The target is the major membrane immunogen, a membrane-anchored lipoprotein from Polynucleobacter.

Target sequence: MNKYTILIMLFSTCLIAACSKSDNTKLSAEKSLELSKKCSDQSIIAFKQLGFKVGTTDFYENHYNNKLNKCFILIQSPIATASANKQLIDAFELKSYAYWEVRFDNKKLENAFQVCEITIPNEPKKLCKSADDFDKFVSAYMNE

Starting nanobody, numbered sequentially along the chain: EVQLVESGGGLVQAGGSLRLSCVASGITIEGKFMAWYRQPPGNERDWVATIGSKSTRYADSVKGRFTVSRDNAKNTLYLQMNSLEPEDTATYYCWDMSYLIWGQGTLVTVSS

Every structure and outcome here is computed, and none comes from a binding measurement.

The first trial, L100I in the binder's CDR3, is predicted to leave binding about where it was. Leucine and isoleucine both rest against the target's Val102, Phe104 and Leu109, so this hydrophobic patch seems indifferent to where the side chain branches. Elsewhere, binder Lys54 loses its hydrogen bond to target His63 at no evident cost. The starting design remains the running best.

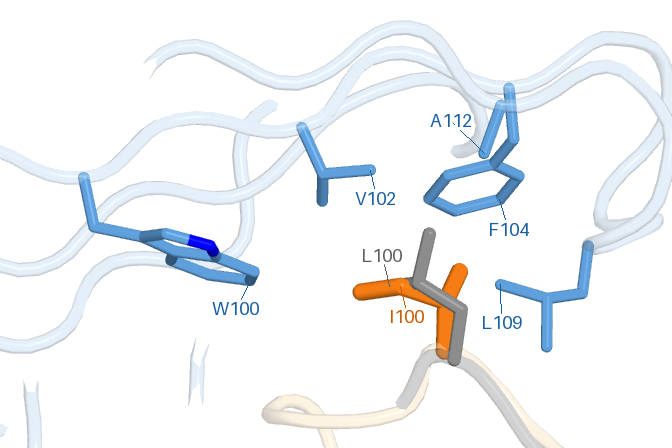
L100I beside target Val102, Phe104 and Leu109, with the old side chain gray, the new one orange and the target's residues blue. Throughout, dashed lines are the polar contacts of just the one model drawn; only those that persist from model to model count as bonds in the text.

S55Y, in CDR2, is predicted to impair binding severely. Binder Ser55 sits against target Glu61 and hydrogen-bonds to it through both backbone and side chain. With tyrosine, the nanobody cannot be placed reliably on the target. Probably the ring is too large for so close an approach and holds its hydroxyl too far out to replace serine's. Ser55 stays.

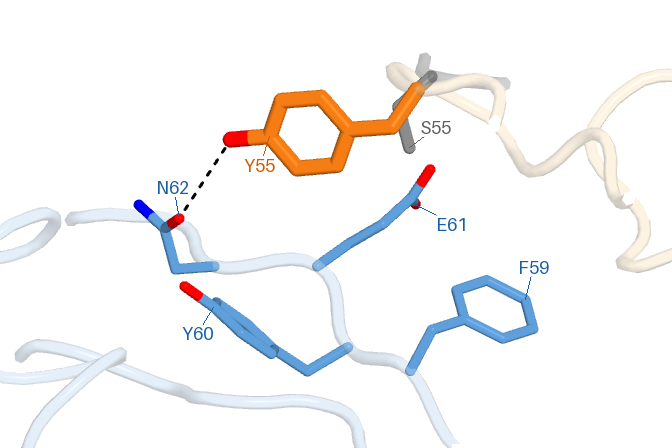
S55Y near the target stretch from Phe59 to Asn62.

Together, G52Y in CDR2 and S98T in CDR3 are expected to hurt binding. Binder Gly52 only grazes target Phe59 and Glu61, while binder Ser98 hydrogen-bonds to target Lys86 and Asp135. The mutant's placement is too uncertain to read new contacts from. Crowding by the tyrosine is plausible, but the trial cannot separate the mutations, and neither is kept.

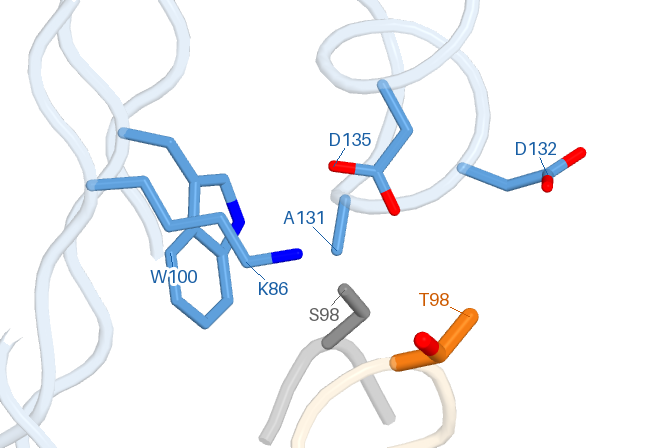
S98T with target Lys86, Asp132 and Asp135.

R57Q, in CDR2, is predicted to improve binding. Binder Arg57 simply lies against target Phe59. Glutamine keeps that contact, adds one with target Gly55, and hydrogen-bonds to the backbone of target Gly55, Thr56 and Asp58. A shorter, neutral amide that can both donate and accept hydrogen bonds plausibly suits this loop better. The binder's framework Trp47 also settles against target Gly55 and Thr56, although binder Lys54 lets go of target His63. This design becomes the running best.

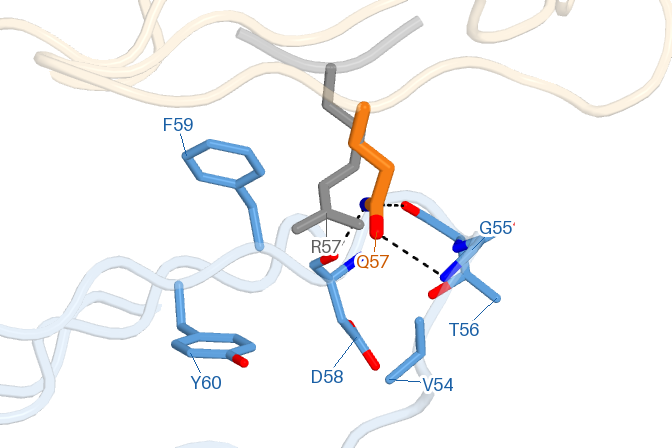
R57Q alongside target Gly55, Thr56, Asp58 and Phe59.

At the same position, Q57V is expected to hurt. Valine still touches target Phe59 but has no polar group to offer the loop backbone, and binder Ser55 fits less closely against target Glu61. Since arginine, glutamine and valine all reach Phe59, glutamine's advantage probably lies in how it engages the neighbouring loop. Gln57 is retained.

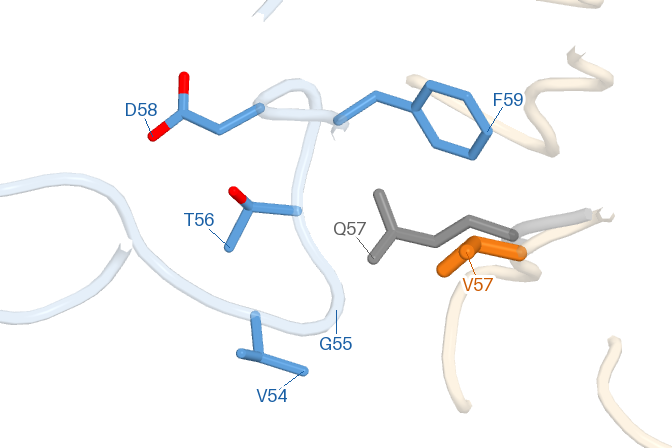
Q57V next to target Gly55, Thr56, Asp58 and Phe59.

With S53F in CDR2, predicted binding is greatly impaired. Binder Ser53 hydrogen-bonds to target Glu61 through backbone and side chain, and phenylalanine preserves only the backbone bond. Its ring does meet target Glu61, Leu74, Val138, Ser139 and Met142, but other contacts loosen: binder Phe33 leaves target Glu61, binder Trp47 leaves target Gly55, and binder Lys54 loses its bond to the backbone of target Asn62. The added surface apparently cannot pay for the disturbed polar network, so the mutation is dropped.

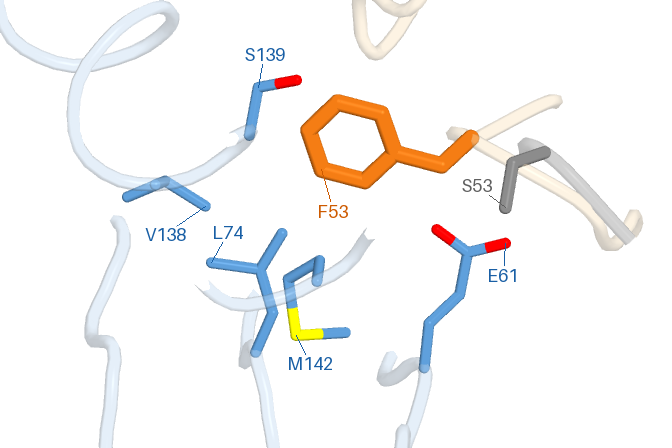
S53F among target Glu61, Leu74, Val138, Ser139 and Met142.

The next trial pairs F33W in CDR1 with M97S in CDR3 and is predicted to improve binding. Tryptophan keeps phenylalanine's contacts with target Phe59, Glu61, Leu74 and Gln76, extends to Tyr60 and Lys86, and hydrogen-bonds to Glu61. Binder Met97 lay across target Gln76, Pro78, Ala84, Asn85, Lys86 and Trp100, whereas serine hydrogen-bonds to Gln76 and Lys86. Binder Trp95 also reaches target Gln76, though binder Gln57 loses its bonds to the loop backbone. A smaller residue at 97 may make room for the larger ring at 33, but neither mutation can be credited alone. Both enter the running best.

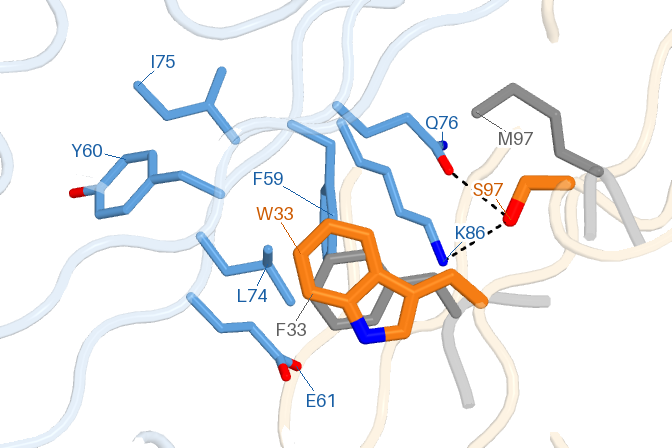
F33W and M97S with target Phe59, Tyr60, Glu61, Leu74, Gln76 and Lys86.

S55I is expected to hurt binding badly. Binder Ser55 is still hydrogen-bonded to target Glu61 in the running best, and isoleucine, like tyrosine, leaves no dependable model of the complex. That aromatic and aliphatic replacements fare alike suggests the site needs serine's small size, its closely held hydroxyl, or both. Serine is kept.

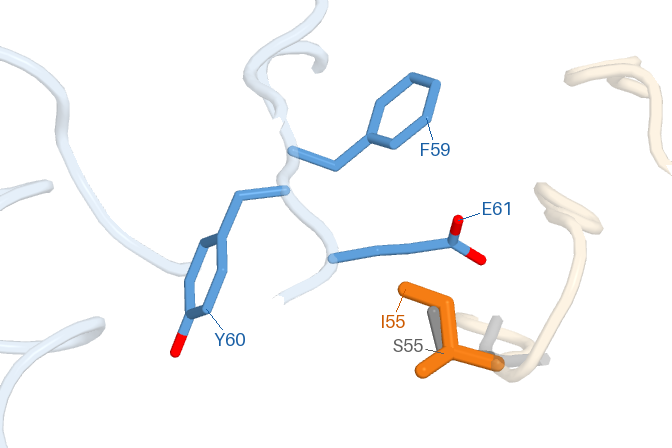
S55I beside target Phe59, Tyr60 and Glu61.

Combining T50I in CDR2 with L100F in CDR3 makes no appreciable difference to predicted binding. Isoleucine meets target Phe59 just as threonine did. Phenylalanine keeps leucine's contacts with target Trp100, Val102 and Phe104 and exchanges Leu109 for Ala84, while binder Gln57 regains a bond to the backbone of target Thr56. This looks like an even trade of nonpolar contacts, although opposing effects could be cancelling. The running best is unchanged.

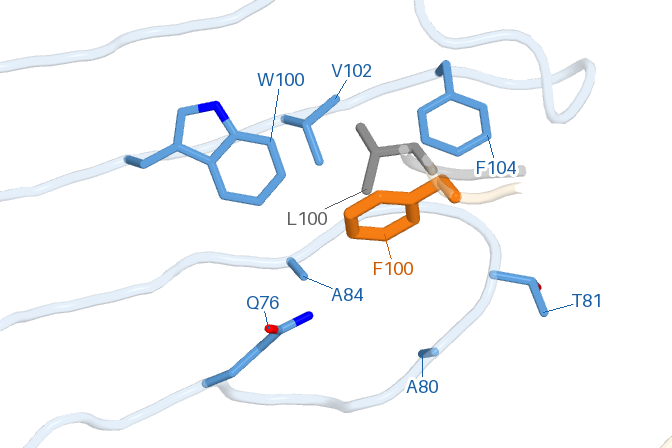
L100F against target Ala84, Trp100, Val102 and Phe104.

Y58D, in CDR2, is expected to help binding. Binder Tyr58 only brushes target Gly55, and aspartate makes no persistent contact with the target, so direct contacts do not explain the gain. Next door, binder Gln57 recovers its hydrogen bonds to the backbone of target Gly55, Thr56 and Asp58, while binder Trp33 loses its bond to target Glu61. The benefit may therefore be indirect, through a better-seated glutamine. Asp58 is carried forward.

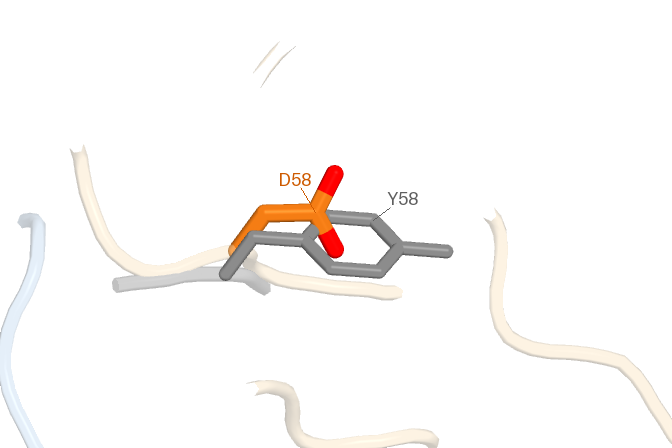
Y58D, with no target residue near enough to be drawn.

Predicted binding is essentially unmoved by I29L in CDR1. Neither side chain holds a contact with the target, and the swap preserves size and hydrophobicity, so there is little for the interface to respond to. The running best keeps Ile29.

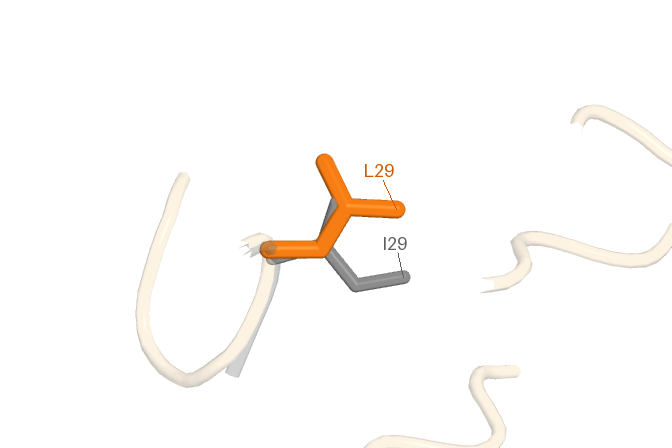
I29L, with no target residue within drawing range.

K32T, also in CDR1, is predicted to impair binding. Binder Lys32 forms salt bridges with Asp132 and Asp135 on a target helix, whereas the short, uncharged threonine engages neither. Binder Tyr99 also loses its hydrogen bond to target Asp132, and binder Leu100 its contact with target Ala84. This acidic patch seems to call for a positive charge with some reach, and Lys32 stays.

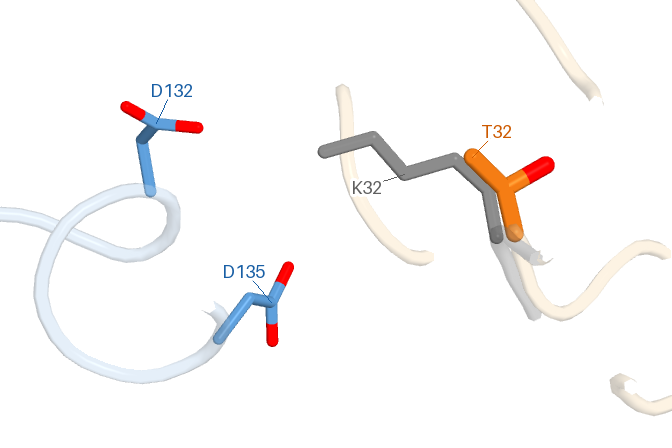
K32T opposite target Asp132 and Asp135.

G52P is expected to hurt binding by a wide margin. Glycine makes only glancing contact with target Phe59 and Glu61, yet with proline no convincing binding arrangement emerges. Proline adds bulk and restricts the backbone, which could distort the CDR2 turn that presents binder Ser53, Lys54 and Ser55 to target Glu61. The running best retains glycine.

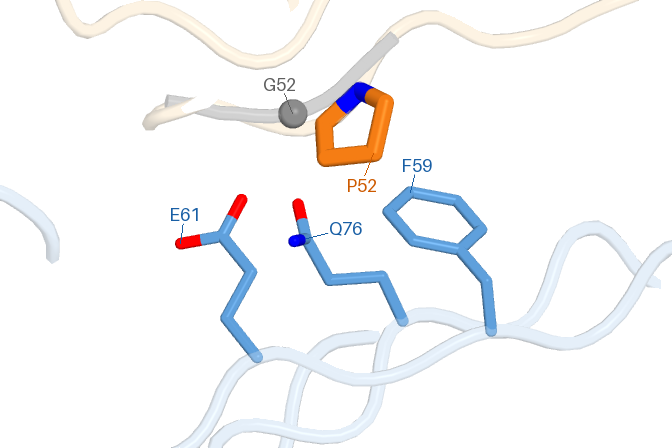
G52P near target Phe59, Glu61 and Gln76.

Back in CDR1, W33Y is predicted to impair binding. Tyrosine keeps target Phe59 and Gln76, adds Pro78 and bonds to the backbone of Thr57, but gives up tryptophan's contacts with Tyr60, Glu61, Leu74 and Lys86. Nearby hydrogen bonds rearrange: binder Ser53 loses one to target Glu61, binder Ser97 loses one to target Gln76, binder Ser98 gains one to target Lys86, and binder Lys54 switches from the backbone of target Asn62 to that of Met142. The broader indole probably covers these strands better, and Trp33 remains.

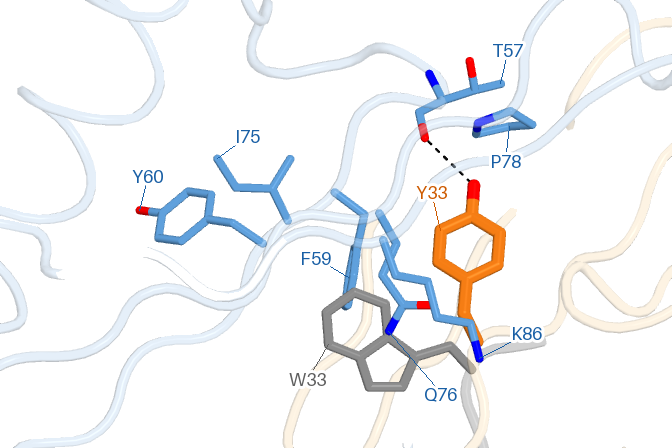
W33Y with target Thr57, Phe59, Tyr60, Gln76, Pro78 and Lys86.

A trial carrying both G52M and L100N is expected to hurt. Methionine presses against target Glu61, where glycine made little contact. Asparagine leaves leucine's site on target Ala84, Val102 and Phe104 to touch Pro78 and bond to the backbone of Ala80. The whole nanobody shifts: its Glu1 and Val2 meet target Lys107, its Trp33 leaves target Lys86, and its Trp47 leaves target Gly55 and Thr56. Bulk at 52, polarity at 100 or both could be responsible, and neither mutation is kept.

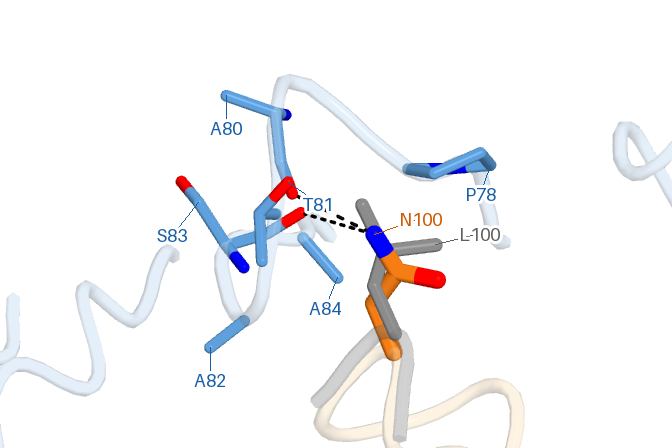
L100N near target Pro78, Ala80 and Ala84, with the old binder superimposed on the new pose.

L100A is expected neither to help nor to hurt appreciably. Alanine keeps target Phe104 and picks up Ser83, while giving up Ala84 and Val102. Its neighbours may compensate, since binder Tyr99 now reaches target Leu109 and Ala131, and binder Ile101 reaches target Phe104. Binder Gln57 also loosens its hold on target Gly55 and Thr56. A large side chain at 100 appears unnecessary, but without a gain the running best keeps leucine.

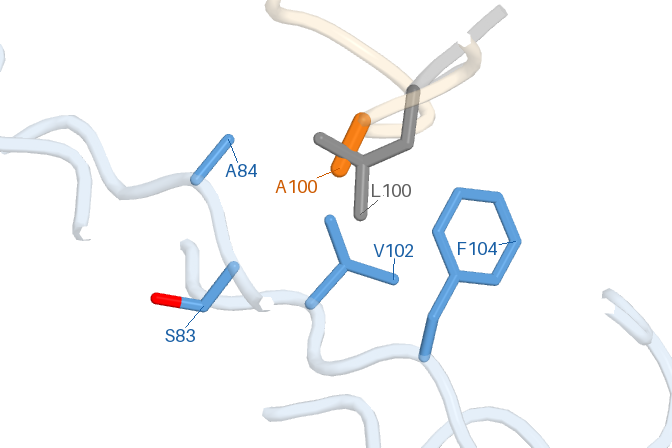
L100A beside target Ser83, Ala84, Val102 and Phe104.

The best design overall carries F33W, R57Q, Y58D and M97S. Together they are predicted to improve binding greatly over the start, and the interface is modelled with confidence.

Final sequence: EVQLVESGGGLVQAGGSLRLSCVASGITIEGKWMAWYRQPPGNERDWVATIGSKSTQDADSVKGRFTVSRDNAKNTLYLQMNSLEPEDTATYYCWDSSYLIWGQGTLVTVSS

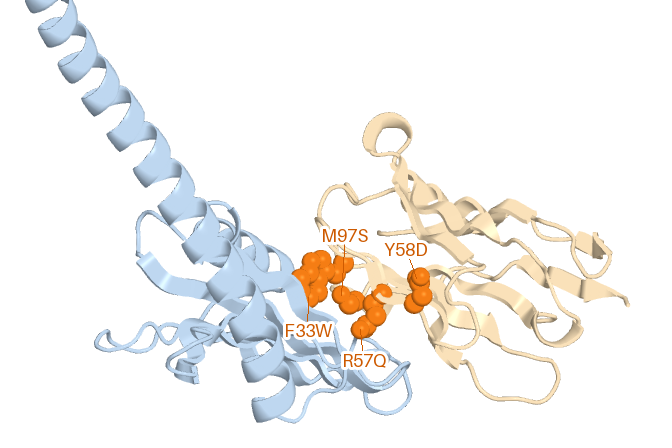
The whole final complex, with the target pale blue, the binder pale orange and the side chains changed by F33W, R57Q, Y58D and M97S as orange spheres.

The predictions favor a binder that grips target Glu61 with a compact CDR2 turn. Binder Ser53 and Ser55 supply small hydroxyl side chains, the backbone from 53 to 55 adds hydrogen bonds, and Gly52 probably allows the turn its shape. Beside it, a broad aromatic at binder position 33 covers the target strands around Phe59, Leu74 and Gln76. Tryptophan is preferred to tyrosine there, and is favored in combination with a small, polar Ser97.

Around that centre, the target's Gly55 to Asp58 loop suits glutamine at binder position 57 better than arginine or valine, although its hydrogen bonds come and go between designs. Aspartate is preferred to tyrosine at binder position 58, apparently indirectly. Target Asp132 and Asp135 favor the long, positive side chain of binder Lys32. The nonpolar patch around target Phe104 is more forgiving, accepting leucine, isoleucine or alanine at binder position 100, and phenylalanine when accompanied by T50I.

In the binder, the predictions argue against bulky residues at 53 or 55, proline at 52, and loss of the charge at 32. Large residues at 52 and a polar one at 100 also deserve caution, though they appear only alongside another mutation.